Mutations in a helical minibinder against the phosphocarrier protein HPr

This site on HPr, a phosphocarrier protein from the Terrabacteria group, posed a problem of mixed chemistry. Exposed methionine and isoleucine side chains lay among serines and positively charged residues, so a binder had to meet oily and polar surfaces side by side. The structures and effects described here were predicted by a structural model and, though plausible, have not been verified by experiment.

Target sequence: MEKNVTIINETGLHARPASMFVKKASEFKSSVELIHNGEKVNAKSIMGIMKLGLAKGTEVTIVTNGEDEELALNSMVELVENGFGEK

The starting binder, with 72 residues and two helices at the interface: SRRRRKIIREIEAHKESIRLVRMEEAMYKRLLARASSRGKRRSLIRKIRIAKAFIRKFIRELKRAKRELAAA

Structure prediction before any mutation:
């Protein structure tokens, strides 16, 4: 399953948001990946997420595959759309 | 103060990032200990090197944030 989302929080996917994203993704049995400009990274890897370093306003695709893929996708999308609690 | 609370949140974020990277580094070290393929071993060694570099970066930022808190 997949969905496009836009990073809306001021700091983007750096520091605390990156840690939150990785920890949430790790709760699910499904694979979770981020795709940006054709570059695919494992969302369960803090080093992968930090390498992308996505900024506010960036559009990314979240891809989930596995037994809990729908719950995983919805949860990850919600986290991004809530701006990682930063507004 | 608002400035102090922001700095404290940055400190906690750096600590959490260090923890996560250390966990990944430990995993790569365990995988490296059991890997036999040259290509796999080289990939794992590179990942460990990168993890160490991230840890050094976060430690520098953590120390900077702690100094700013003390001055705040």
């Amino acid at each position: 399953m997949e969905k496009n989302v836009t990073i809306i929080n001021e700091t983007g996917l750096h520091a605390r948001p990156a840690s939150m994203f990785v920890k949430k993704a790790s709760e699910f049995k499904s694979s979770v990946e981020l795709i940006h400009n054709g570059e695919k990274v494992n969302a369960k890897s803090i080093m992968g997420i930090m390498k992308l370093g996505l900024a506010k306003g960036t559009e990314v695709t979240i891809v989930t595959n596995g037994e809990d893929e729908e719950l995983a996708l919805n949860s990850m999308v919600e986290l991004v759309e809530n701006g990682f609690g930063e507004k | 103060s608002r400035r102090r609370r922001k700095i404290i949140r940055e400190i906690e974020a750096h600590k959490e990032s260090i923890r996560l990277v250390r966990m990944e580094e430990a995993m790569y070290k365990r995988l490296l200990a059991r890997a036999s393929s040259r290509g796999k071993r080289r990939s794992l060694i590179r990942k460990i090197r990168i993890a160490k570099a991230f840890i050094r970066k976060f430690i520098r930022e953590l120390k900077r944030a702690k100094r700013e808190l003390a001055a705040a």

Each trial was compared with the parent sequence, meaning the best design up to that point.

Trial 1. Glu24→Arg in the binder's first helix was paired with Phe54→Glu in its second. Glu24 had hydrogen-bonded to target Ser45 and the backbone of Ile46, while Phe54 had rested on target Met47 and Met50. The result was a predicted loss. The variant could not be placed reliably on HPr, and either the disrupted hydrogen bonding or the charge beside the methionines could have been responsible.

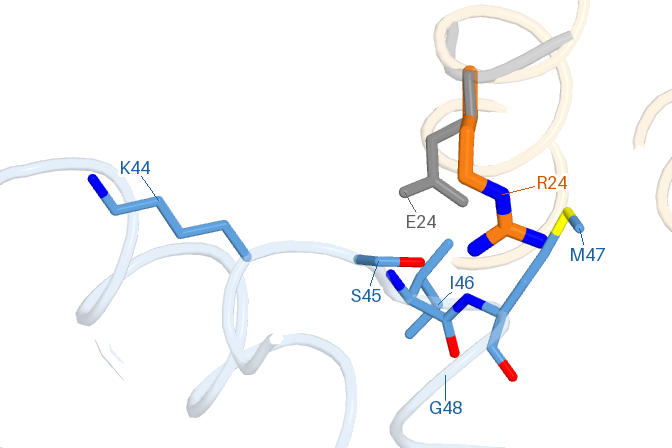
Glu24→Arg, laid onto the parent's pose near target Ser45, Ile46 and Met47, with the old side chain gray, the new one orange and target residues blue. In every panel, a dashed line is a polar contact in that particular model; the description keeps to bonds found in a majority of the models.

Trial 2. Tyr28→Ser in the first helix came with Lys47→Phe in the second. Tyr28 had packed against target Met47, which the binder's Lys47 only grazed. The pair was expected to reduce affinity. No dependable binding geometry emerged. Losing the ring may have uncovered the methionine, but the two mutations were not separated.

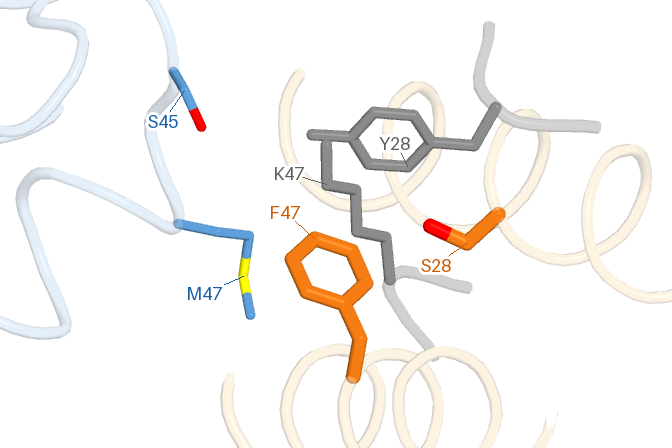
Tyr28→Ser and Lys47→Phe beside target Ser45 and Met47.

Trial 3. Phe58→Gln replaced a second-helix ring that lay against target Met50. This was predicted to destabilize the complex. The glutamine's contacts were uncertain, as was the binder's whole placement, but a polar amide was probably a poorer partner for methionine than an aromatic face.

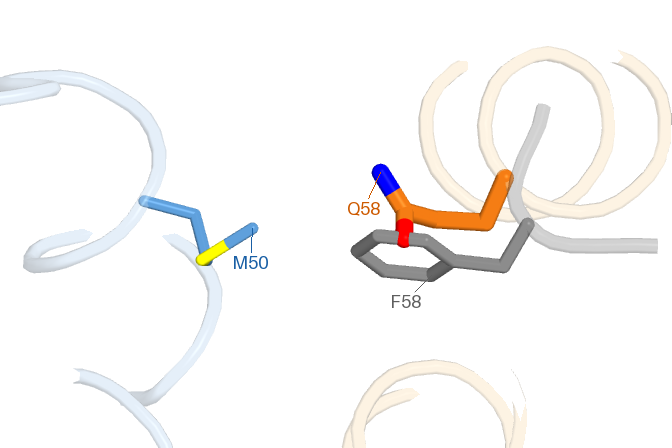
Phe58→Gln next to target Met50.

Trial 4. Leu20→Ser and Ala51→Tyr altered one position on each helix. Leu20 had touched target Ser19 and Ile46, and Ala51 had sat against target Met47. A predicted loss followed, with no trustworthy model of the complex. Serine may have covered too little of the isoleucine, or tyrosine may have crowded the methionine.

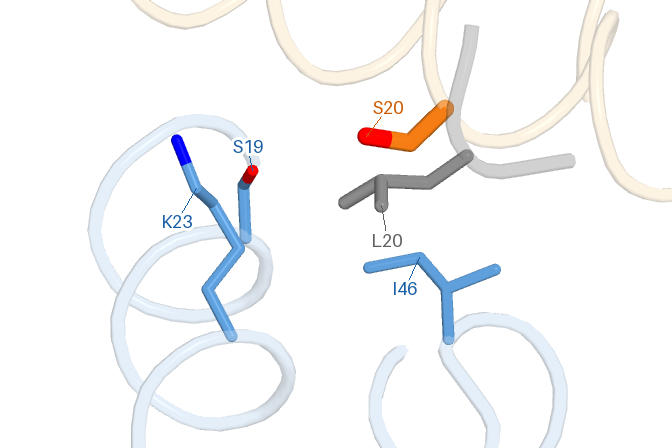
Leu20→Ser with target Ser19, Lys23 and Ile46.

Trial 5. Arg19→Glu and Leu20→His changed neighbors in the first helix. Arg19 had held its positive charge near target Lys23, and Leu20 had covered target Ser19 and Ile46. Together the mutations were expected to reduce affinity. The binding mode was unresolved. Glutamate should in principle suit a nearby lysine, so suspicion fell on losing the hydrophobic leucine, though that change was never tested alone.

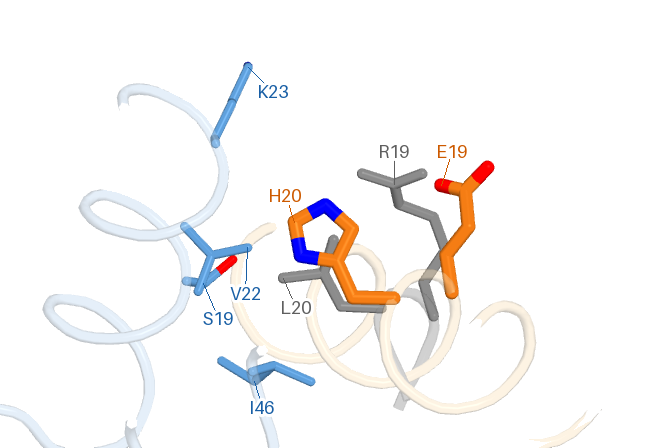
Arg19→Glu and Leu20→His near target Ser19, Val22, Lys23 and Ile46.

Trial 6. Lys47→Arg exchanged one basic residue for another where the binder just reached target Met47. Predicted affinity was essentially unchanged, and the starting design remained the parent sequence. Arginine made equally little contact and kept the same charge, which may explain the tie. Elsewhere, binder Leu20 reached target Val22, while binder Glu16 and Arg19 lost their charge interactions with target Lys23.

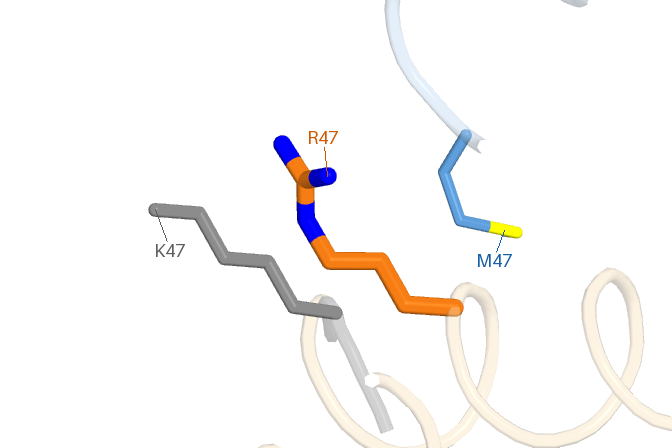
Lys47→Arg on the binder, beside Met47 of the target.

Trial 7. Ser17→Val changed a first-helix residue in only faint contact with target Ala15 and Ser19. The predicted gain was large, and the variant became the parent sequence. Valine nestled against target Ala15, Ile46 and Met50, and binder Phe58 also reached Ala15. These nonpolar surroundings probably suited a hydrocarbon better than a hydroxyl, which is costly to bury without a partner.

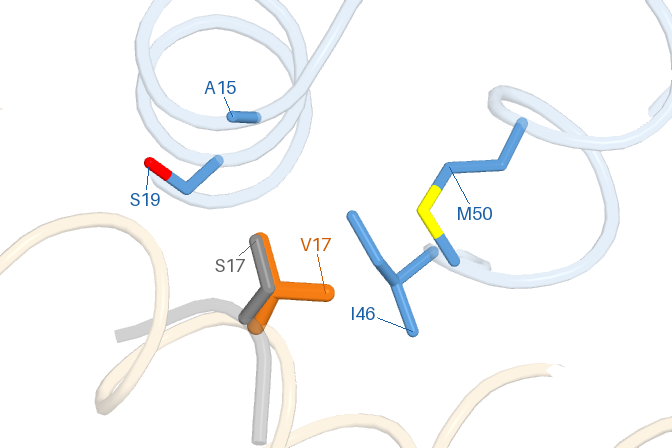
Ser17→Val among target Ala15, Ser19, Ile46 and Met50.

Trial 8. Phe54→Tyr and Phe58→Ile replaced two second-helix rings, the first lying on target Met47 and Met50, the second on target Ala15 and Met50. The prediction was neutral, and neither mutation was kept. Tyrosine retained both methionine contacts, while isoleucine held only Met50. Other largely hydrophobic side chains could apparently cover this patch about as well.

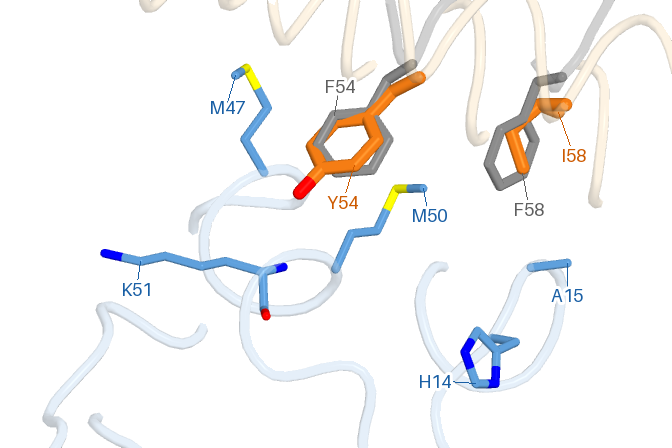
Phe54→Tyr and Phe58→Ile with target Ala15, Met47 and Met50.

Trial 9. Lys47→Asn put a short, neutral amide in place of the binder lysine that brushed target Met47. It was expected to enhance affinity and was carried forward. Asparagine hydrogen-bonded to target Lys51 and, among other shifts, binder Ile50 met that same lysine. The bond may have helped, as may removing a positive charge near target Lys51, a charge that arginine had preserved in trial 6.

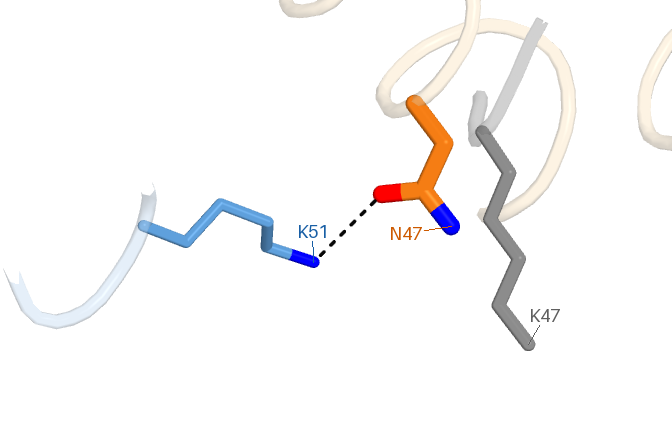
Lys47→Asn beside target Lys51.

Trial 10. Arg9→Asp reversed the charge of a first-helix residue at the fringe of target Arg16. No appreciable change was predicted, so the parent sequence stood. Aspartate also made only marginal contact and formed no salt bridge, perhaps because it was too short to exploit the opposite charge.

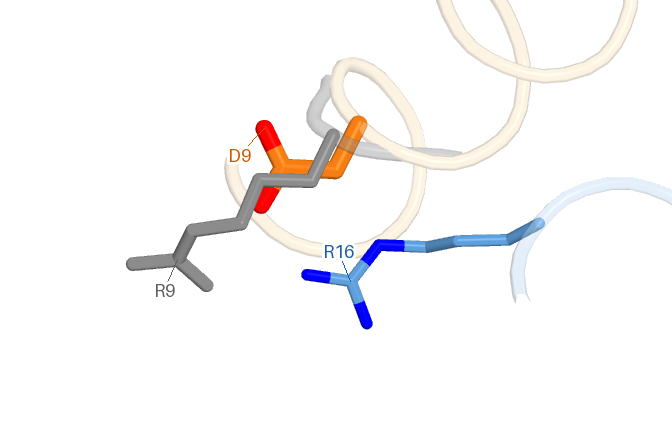
Arg9→Asp near target Arg16.

Trial 11. Phe54→Ala shortened the side chain that spanned target Met47 and Met50. The mutation was predicted to destabilize the complex. Alanine reached only Met50, and binder Ile50 parted from target Lys51. A methyl group seemed too small to cover both methionines.

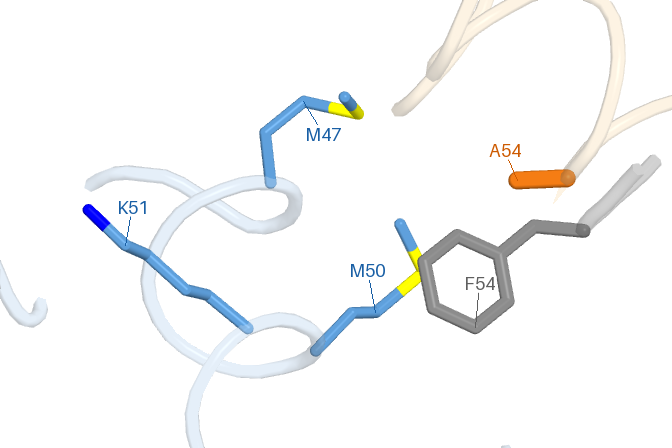
Phe54→Ala with target Met47, Met50 and Lys51.

Trial 12. Ala51→Phe placed a ring where a second-helix methyl group had met target Met47. This brought a predicted loss. Phenylalanine still touched the methionine, but the first helix traded contacts, gaining some while binder His14, Val17 and Glu24 lost packing with target Ala15, Ser19 and Ile46, respectively. The added bulk may have shifted how the binder sat.

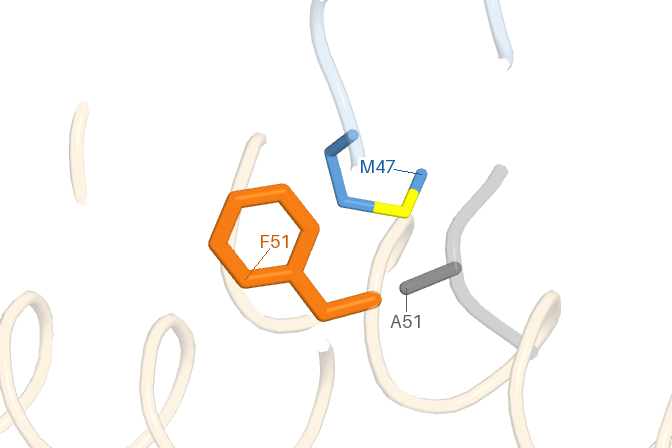
Ala51→Phe against target Met47.

Trial 13. Glu24→Arg was made alone. The glutamate had hydrogen-bonded to target Ser45 and the Ile46 backbone, and lay against both residues and Met47. The swap was expected to reduce affinity. Arginine stayed against Ser45 and Met47 but bonded to the backbone of target Lys44 instead. An acidic hydrogen-bond acceptor probably fitted better here, where the start of a target helix offers backbone NH groups beside a serine hydroxyl.

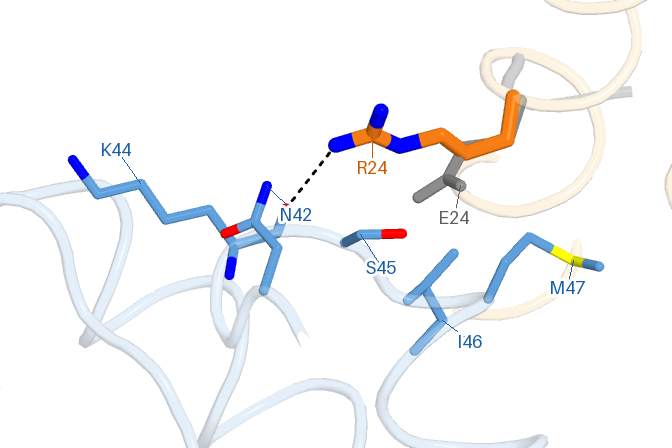
Glu24→Arg with target Lys44, Ser45, Ile46 and Met47.

Trial 14. Val17→Ala trimmed a residue that, in this parent sequence, contacted target Ala15 and Ser19. Predicted affinity held about level, and valine was retained. Alanine only skimmed those residues and target Ile46, while binder Leu20 picked up contact with Ser19. This suggested that the predicted gain in trial 7 owed more to removing serine's hydroxyl than to adding valine's bulk.

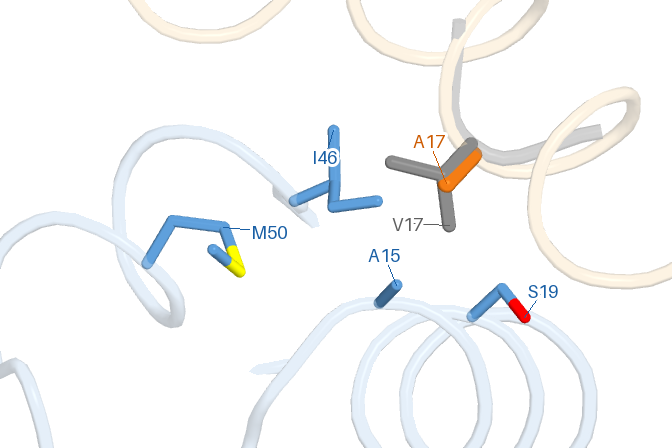
Val17→Ala among target Ala15, Ser19, Ile46 and Met50.

Trial 15. Ala51→Ser and Phe54→Glu changed two residues that lay on target Met47, with Phe54 also covering target Met50. They were predicted to destabilize the complex greatly. Serine scarcely reached Met47, glutamate kept only Met50, and binder Tyr28 lost its hold on Met47 too. Polar groups were probably poor company for this oily patch.

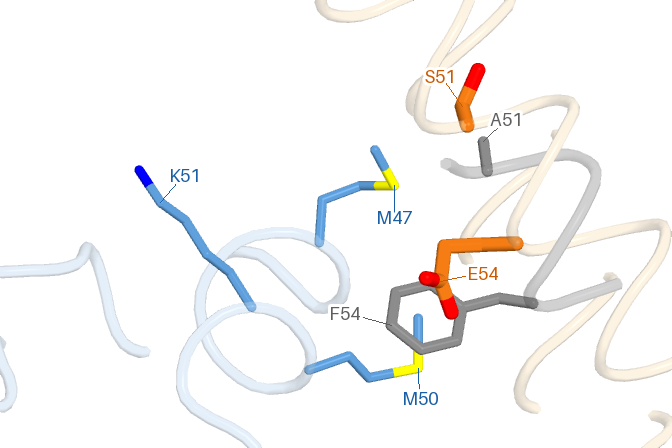
Ala51→Ser and Phe54→Glu near target Met47, Met50 and Lys51.

Trial 16. Val21→Leu was combined with Phe54→Met. Val21, in the first helix, had touched target Ile46, and Phe54 had bridged target Met47 and Met50. Neither gain nor loss was predicted, and the pair was not adopted. Leucine kept the Ile46 contact, and methionine reached both target methionines plus Lys51, although binder Asn47 lost its hydrogen bond. The hydrophobic cover appeared to be preserved.

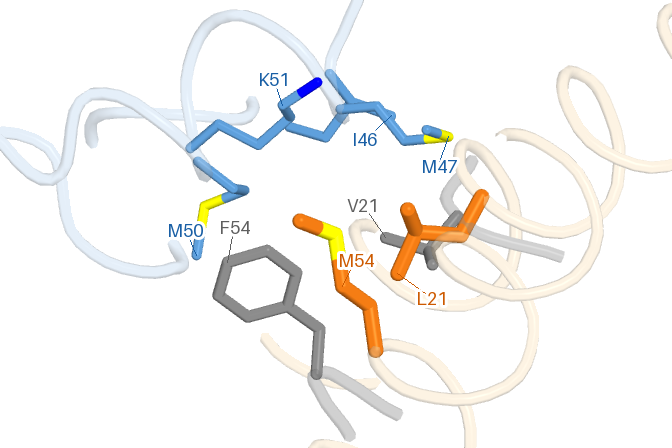
Val21→Leu and Phe54→Met with target Ile46, Met47, Met50 and Lys51.

Trial 17. Phe54→Glu, on its own, replaced the ring over target Met47 and Met50. The outcome was a predicted loss. Glutamate touched only Met50, and binder Asn47 and Ile50 both lost contact with target Lys51. A carboxylate was presumably ill suited to the methionines. The heavier loss in trial 15 implied that Ala51→Ser had added a cost there.

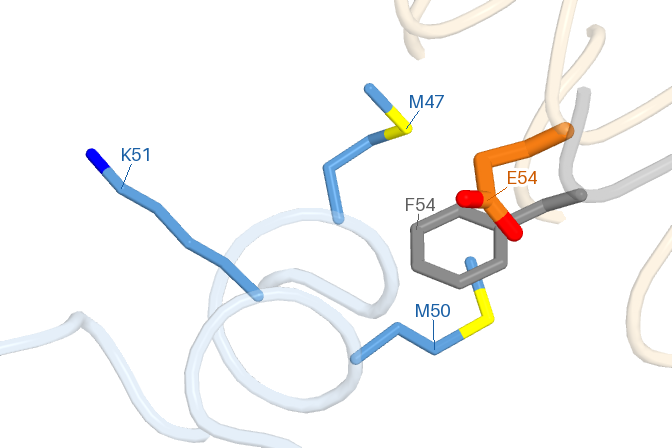
Phe54→Glu beside target Met47, Met50 and Lys51.

Trial 18. Ala13→Gly accompanied Phe54→Met. Ala13, in the first helix, had leaned on target Arg16, and Phe54 on target Met47 and Met50. The pair was predicted to stabilize the complex, and both mutations were kept. Glycine hardly touched the target, while methionine maintained both of the ring's contacts. Binder Arg9 now met target Arg16, and binder Glu16 gained contact with target Ser19 and a salt bridge to Lys23, though binder Asn47 lost its hydrogen bond. Glycine may have let the helix settle differently, but neither mutation was tested alone.

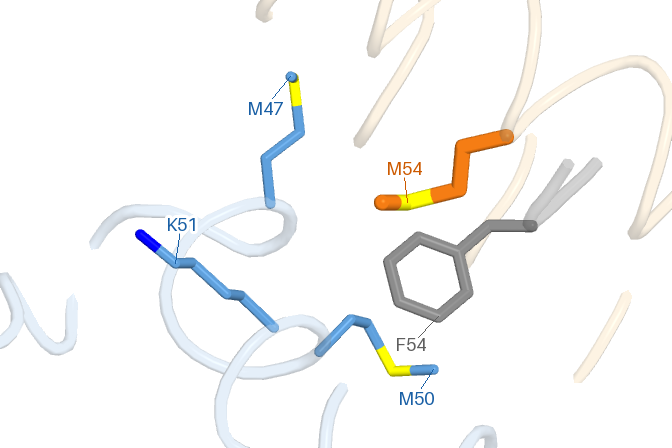
Phe54→Met with target Met47, Met50 and Lys51.

The best design overall came from trial 18 and carried Ala13→Gly, Ser17→Val, Lys47→Asn and Phe54→Met. It represented a large predicted gain over the start, and its interface was modelled with confidence.

Final sequence: SRRRRKIIREIEGHKEVIRLVRMEEAMYKRLLARASSRGKRRSLIRNIRIAKAMIRKFIRELKRAKRELAAA

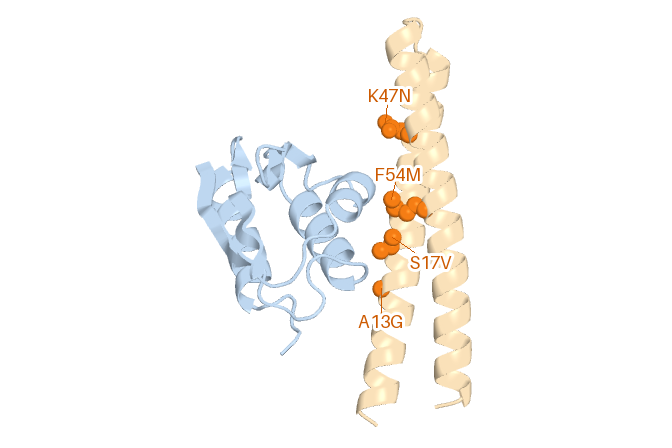
The whole final complex, with the target pale blue, the binder pale orange and the side chains that differ from the start as orange spheres.

The predictions favored a hydrophobic cover over target Ala15, Ile46, Met47 and Met50. Binder position 17 did best with a small nonpolar residue, valine or alanine. Position 54 called for a largely nonpolar side chain long enough to span both methionines, such as phenylalanine or, in paired mutations, methionine or tyrosine. Position 58 accepted phenylalanine or, alongside Tyr54, isoleucine, and position 51 favored alanine. Binder Leu20, Val21, Tyr28 and Ile50 completed the cover, though their individual contributions were not isolated.

Around that core, the predictions favored glutamate at binder position 24, bonding to target Ser45 and the adjacent backbone, and neutral asparagine over a basic residue at position 47, near target Lys51. Binder Gly13 was supported only together with Met54, and the salt bridge from binder Glu16 to target Lys23 appeared in better and worse variants alike. The binder residues to avoid, on these predictions, were serine at 17, arginine at 24, a bulky ring or probably serine at 51, alanine or glutamate at 54, and glutamine at 58.